Interviewer: The target is thioredoxin from Amphimedon queenslandica: MFITARRDEYDIKDDADFKKRVLENKKPVVVDFHAVWCGPCRDLAPKLSKIVNSRDNKVDLAKVNIDHHQELAVNYGVAAVPTVMLMKDGKMITSFLGLISDKEIEDFVPKE

The starting binder is: DEEERFEARFFRLMRRYANRVLRIARRKGKRKEAIRQRIRFDKRAYGMVSEFYEDDEEAADFFEEFRDKFEDKLEEFLELIENN

Designer: All structures here are modeled, so every effect on binding is a prediction rather than a measurement.

Interviewer: Before I order K43F, does it hurt binding?

Designer: Yes, predicted binding suffers badly. Lys43, in the binder's second helix, lies against the target's Asp67 and hydrogen-bonds to its backbone. A phenylalanine side chain cannot donate that bond, which may be why the mutant finds no reliable placement on the target.

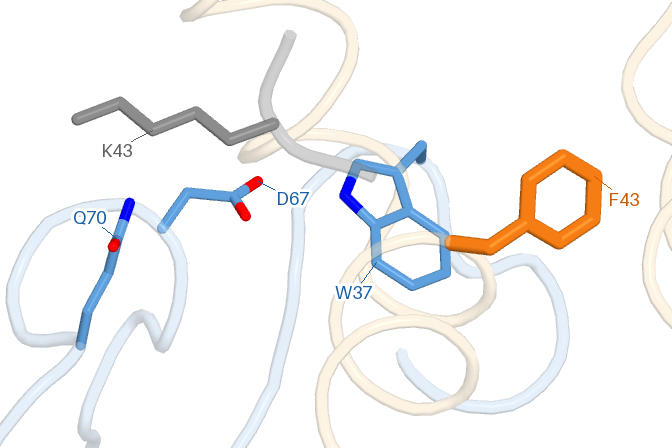
K43F overlaid on the earlier pose near the target's Trp37, Asp67 and Gln70, with the old side chain gray, the new one orange and target residues blue. Each close-up shows one of several predicted models, with close polar atoms joined by dashes; the text follows the consensus of the predictions, so the two can differ.

Interviewer: What is the expected effect of R40A with I81K?

Designer: They are expected to diminish binding. Binder position 40 only grazes the target's Gln70 with either side chain. Ile81, in the third helix, rests on the target's Ala79, and lysine gives up that nonpolar contact. That is a plausible cause, though neither mutation appears alone.

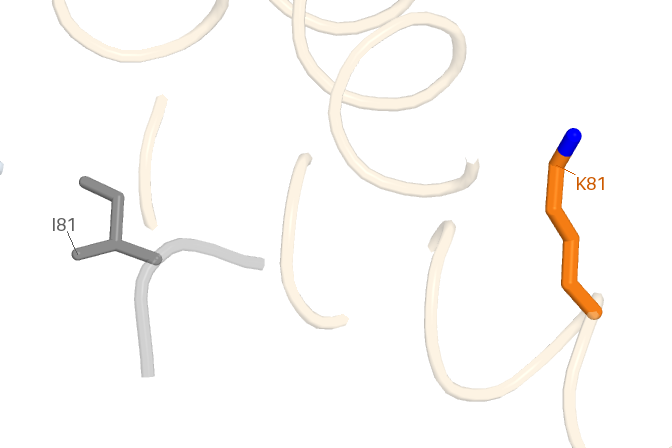
I81K, with the old binder overlaid on the new pose and no target residue near enough to draw.

Interviewer: Is R67I worse at binding than the best design so far?

Designer: Yes, it is predicted to be worse. The binder's Arg67 lies against the target's Trp37, and isoleucine loses that contact. Arginine's long chain probably reaches a ring that the shorter, branched residue cannot.

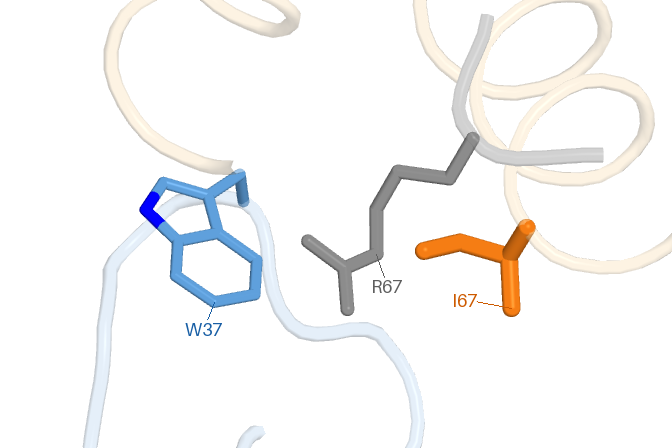
R67I beside the target's Trp37.

Interviewer: Would Y46F with E64D make the binder better?

Designer: Probably not; the prediction is worse. The binder's Tyr46 contacts the target's Val36 and Trp37, while phenylalanine keeps only Trp37. Glu64 forms a salt bridge with the target's Arg42 and a hydrogen bond to its Gly39 backbone; aspartate, one carbon shorter, makes neither. Elsewhere, the binder's Phe77 gains contact with Ala79, but its Arg36 leaves the target's Val74 and Lys43 loses its hydrogen bond.

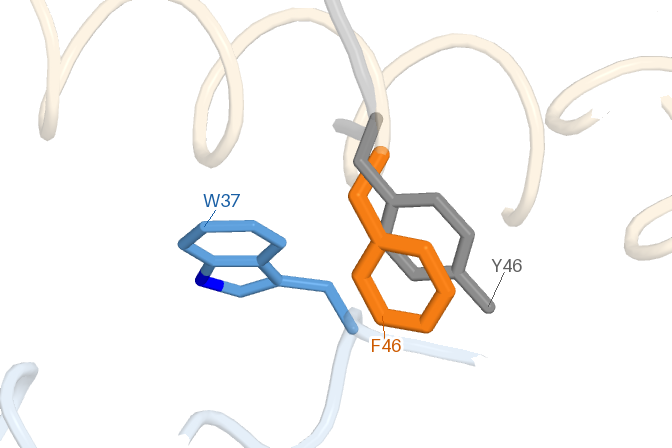
Y46F beside the target's Trp37, with the old binder overlaid on the new pose.

Interviewer: Do D56E and K69F together hurt binding?

Designer: No, they are predicted to help, and this mutant becomes the best design so far. Neither third-helix position holds a lasting contact with the target before or after, so contacts don't explain the gain.

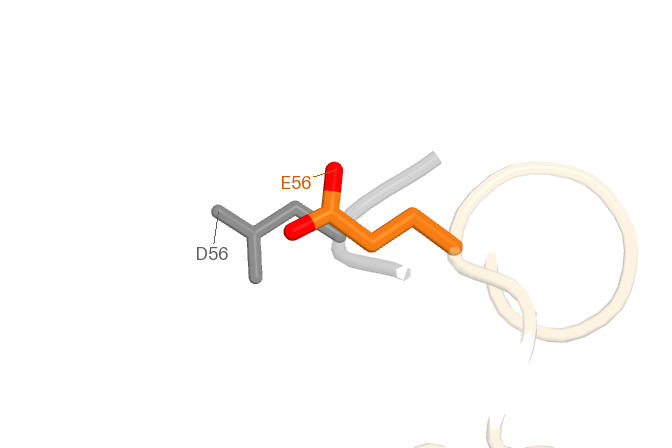
D56E, with no target residue near enough to draw.

Interviewer: What should I expect from R38M with M48L?

Designer: Weaker predicted binding. Methionine at binder position 38 settles against the target's Ala79, which arginine only brushes, while position 48 stays off the interface. But the binder repositions: Ile39 leaves the target's Gln70, and Lys43 trades Asp67 for Trp37. Those losses may outweigh the gains, which include Phe77 reaching Ala79.

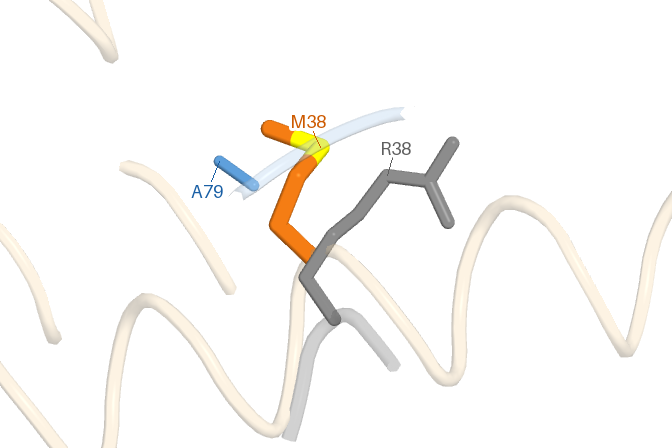
R38M beside the target's Ala79.

Interviewer: Is the F63K, L78P mutant worse than the best design so far?

Designer: Yes, far worse in the prediction. The binder's Phe63 rests against the target's Trp37; lysine drops that contact and puts a positive charge near the target's Arg42. Proline removes Leu78's light contacts with the target's Ala79, Ala80 and Leu97, and may distort the third helix. The binder moves, Tyr46 leaves Val36, and Lys43 swaps its backbone bond for a salt bridge with Asp67 and contact with Trp37.

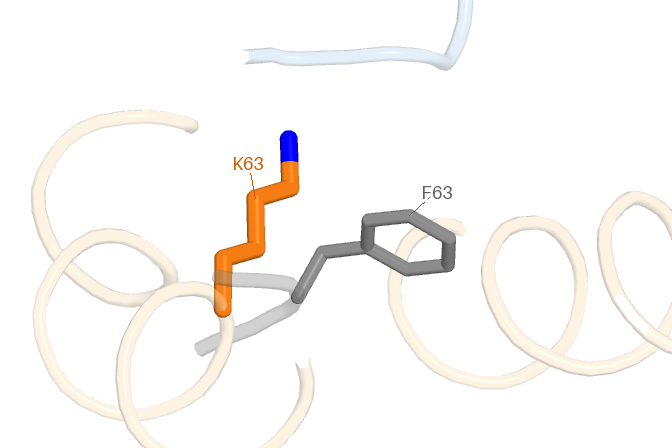
F63K, with the old binder overlaid on the new pose and no target residue near enough to draw.

Interviewer: Would R38F with F77V improve the binder?

Designer: Probably not; it looks far worse, with no dependable modeled complex. The binder's Arg38 and Phe77 both lightly touch the target's Ala79. Adding a ring at one and removing one at the other may spoil the fit, but such light contacts don't explain so large a drop.

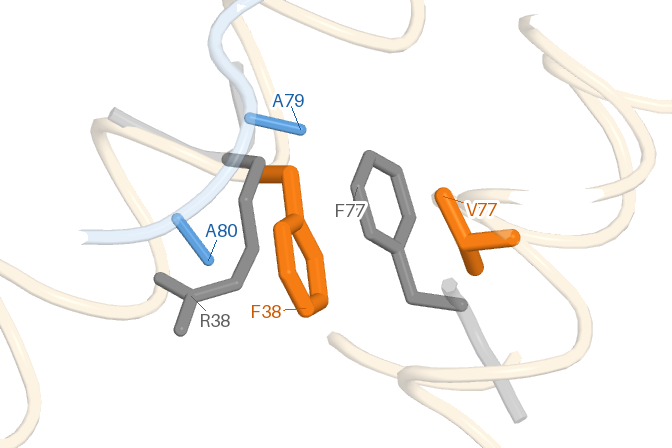
R38F and F77V near the target's Ala79 and Ala80.

Interviewer: Before I order I35R with Y46I, do they hurt binding?

Designer: Yes, predicted binding suffers severely, and no convincing docking remains. The binder's Ile35 fits against the target's Val74, Gly77 and Ala79, a nonpolar patch that likely suits a charged arginine poorly. Y46I also removes the ring lying against Val36 and Trp37. Either could be responsible.

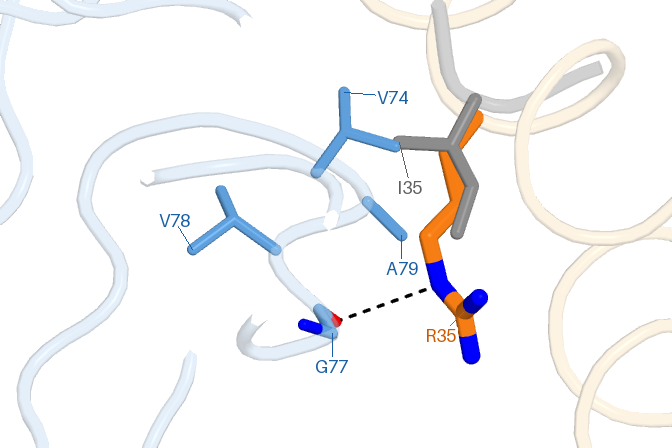
I35R near the target's Val74, Gly77, Val78 and Ala79.

Interviewer: What is the expected effect of K43M?

Designer: It is expected to diminish binding. Methionine keeps contact with the target's Asp67 and adds Gln70, but loses the backbone hydrogen bond. Together with K43F, this suggests that lysine's charged, hydrogen-bonding tip matters more here than nonpolar contact.

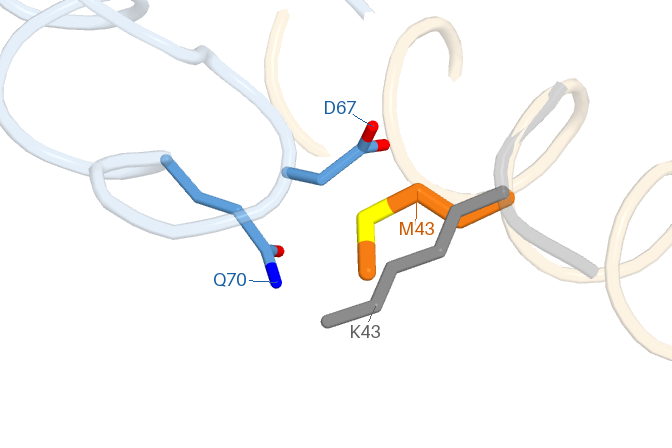
K43M beside the target's Asp67 and Gln70.

Interviewer: Is K32G with L78I worse than the best design so far?

Designer: Yes, it is predicted to be much worse. The binder's Lys32 lies along the target's Val74, whereas glycine hardly reaches it and tends to loosen helices. Ile78 meets the target's Leu97 and Phe77 gains Ala79, but Ile35 loses Ala79. I suspect a weakened second helix, though the mutations aren't separated.

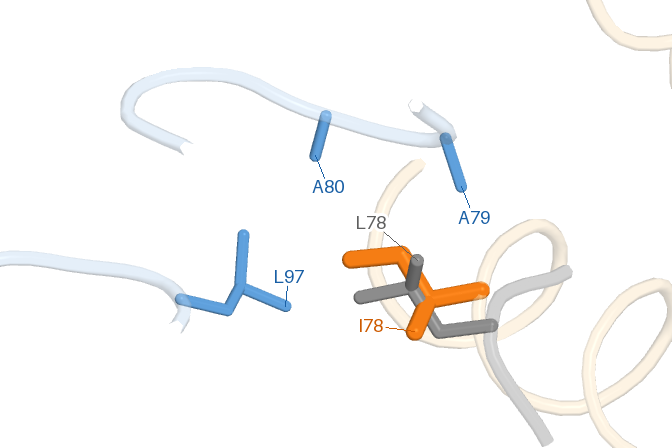
L78I near the target's Ala79, Ala80 and Leu97.

Interviewer: Would N19E with K32R make the binder better?

Designer: Probably not; it is modeled as worse. The binder's Arg32 keeps the Val74 contact and adds a hydrogen bond to the target's Asn75, while position 19, in the first helix, stays off the interface. The contacts don't account for the decline.

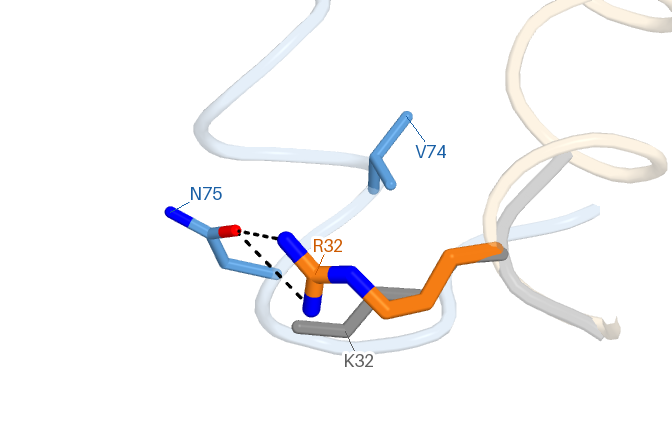
K32R beside the target's Val74 and Asn75.

Interviewer: Does R36H with R67I hurt binding?

Designer: Yes, heavily in the prediction, which yields no trustworthy arrangement. The binder's Arg36 forms a salt bridge with the target's Glu71 and leans on Val74; histidine is shorter and mostly uncharged. R67I, already unfavorable alone in the starting design, replaces an arginine that now only skims Trp37. Losing the salt bridge probably adds to the harm.

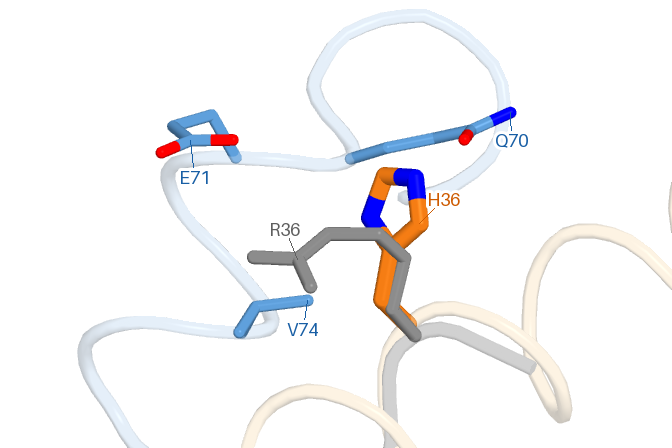
R36H near the target's Gln70, Glu71 and Val74.

Interviewer: What effect do you expect from D42L?

Designer: Essentially none on predicted binding, so it is not kept. Aspartate and leucine at this second-helix position both contact the target's Trp37. Leucine seems the more natural partner for a ring, and the binder's Arg38 gains a hydrogen bond to the target's Ala79 backbone, yet no clear advantage follows.

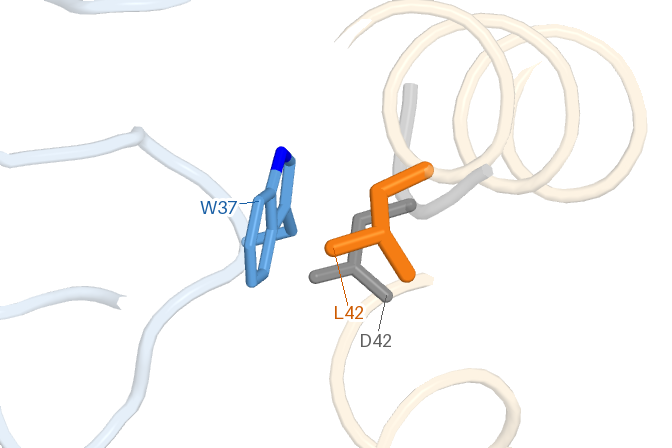
D42L beside the target's Trp37.

Interviewer: Is I39Y worse than the best design so far?

Designer: Yes, it is predicted to be worse. The binder's Ile39 sits against the target's Ile66 and Gln70. Tyrosine keeps both, adds Ala73 and Val74, and hydrogen-bonds to the Val78 backbone. However, Lys43, one helical turn away, loses its hold on Asp67. The larger ring seems to cost more than it adds.

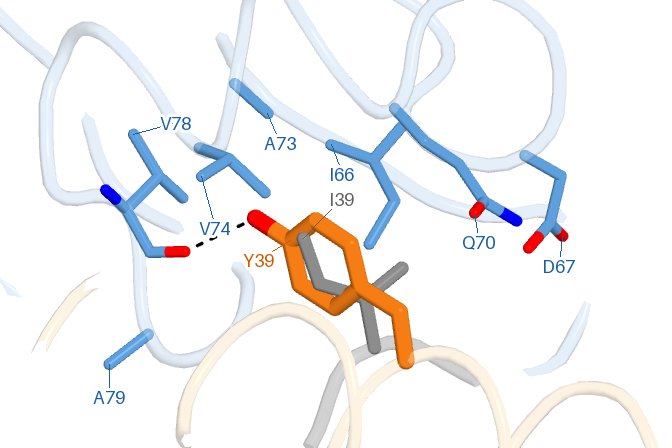
I39Y among the target's Ile66, Asp67, Gln70, Ala73, Val74, Val78 and Ala79.

Interviewer: Would A60L make the binder better?

Designer: Probably, yes; predicted binding improves, making this the best design so far. Ala60, in the binder's third helix, has no lasting target contact, but leucine reaches the target's Trp37. It likely helps by covering more of that large nonpolar ring.

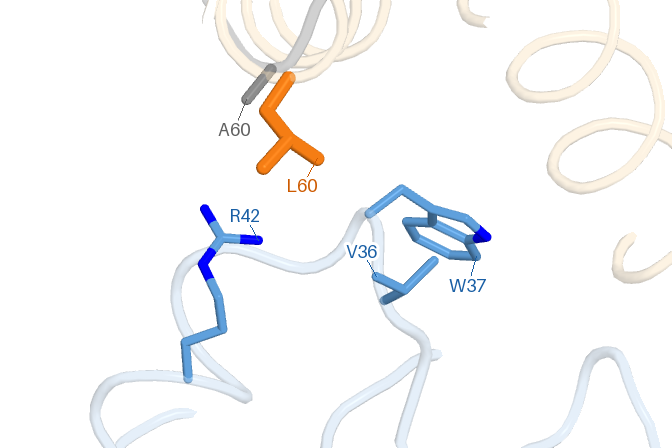
A60L near the target's Val36, Trp37 and Arg42.

Interviewer: Before I order E56T with R67Y, do they hurt binding?

Designer: Yes, predicted binding suffers. Tyrosine at binder position 67 meets the target's Trp37 more fully than arginine does, while threonine loses Glu56's faint contact with the target's Val36. Threonine also suits helices less well, but the contacts alone don't explain the result.

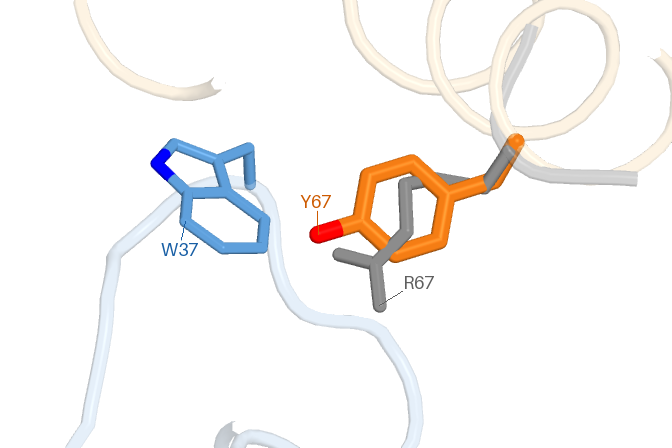
R67Y beside the target's Trp37.

Interviewer: What is the expected effect of R27Q?

Designer: It is expected to leave binding about the same, and is not kept. This binder loop position makes no persistent target contact with either side chain, which fits its indifference to the lost charge.

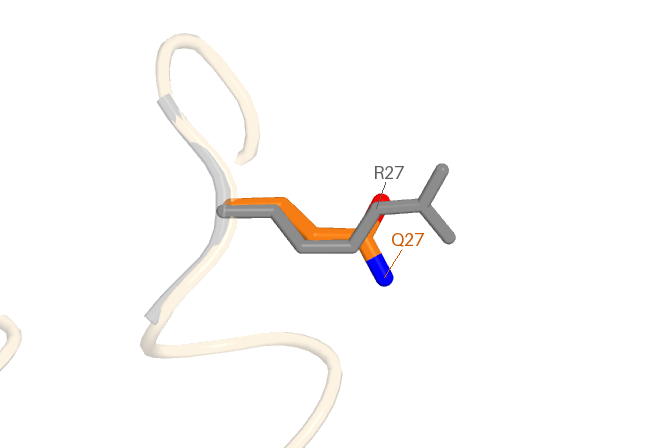
R27Q, with no target residue near enough to draw.

Interviewer: Is D42L with L74K worse than the best design so far?

Designer: No, it is predicted to be better, and both mutations are kept. The binder's Leu42 retains the Trp37 contact, and Lys74 newly brushes the target's Ala80 from the third helix. Arg38 bonds to the Ala79 backbone, Arg67 settles against Trp37, and Phe77 against Ala79. D42L alone was neutral before A60L, so the gain could come from L74K or from the mutations acting together.

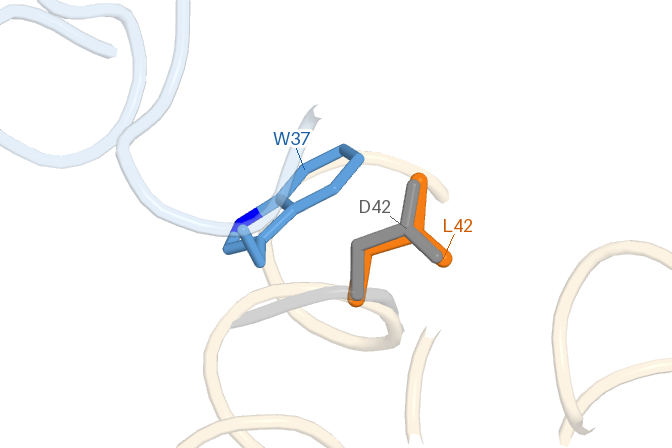
D42L next to the target's Trp37.

Interviewer: Which design is best overall, and what does this target want?

Designer: That last mutant, carrying D42L, D56E, A60L, K69F and L74K, is predicted to bind far better than the start, with a confidently modeled interface: DEEERFEARFFRLMRRYANRVLRIARRKGKRKEAIRQRIRFLKRAYGMVSEFYEDEEEALDFFEEFRDFFEDKKEEFLELIENN

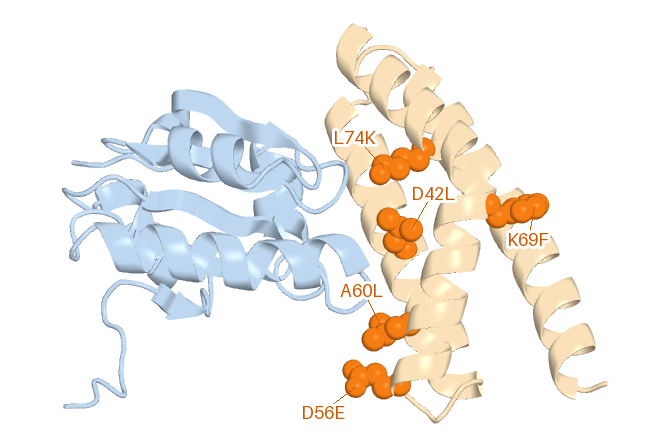
The final complex, with the target pale blue, the binder pale orange and side chains that differ from the start as orange spheres.

The predictions favor surrounding the target's Trp37 with the binder's Leu42, Tyr46, Leu60, Phe63 and long-chained Arg67; leucine at 60 is the one gain isolated to a single mutation. The target's patch from Val74 to Ala79 takes nonpolar contact from Ile35, Phe77, Leu78 and the stems of Lys32 and Arg36, while compact Ile39 fits against Ile66 and Gln70.

They also favor long, polar side chains where partners await: Lys43 for the Asp67 backbone, Arg36 for Glu71 and Arg38 for the Ala79 backbone. They disfavor nonpolar replacements at 43 and tyrosine at 39. Less certainly, since these come in pairs, they argue against positive charge at 35 or 63, shortening Glu64, and glycine or proline in the contacting helices. Added contacts often fail to help, especially when existing ones are lost.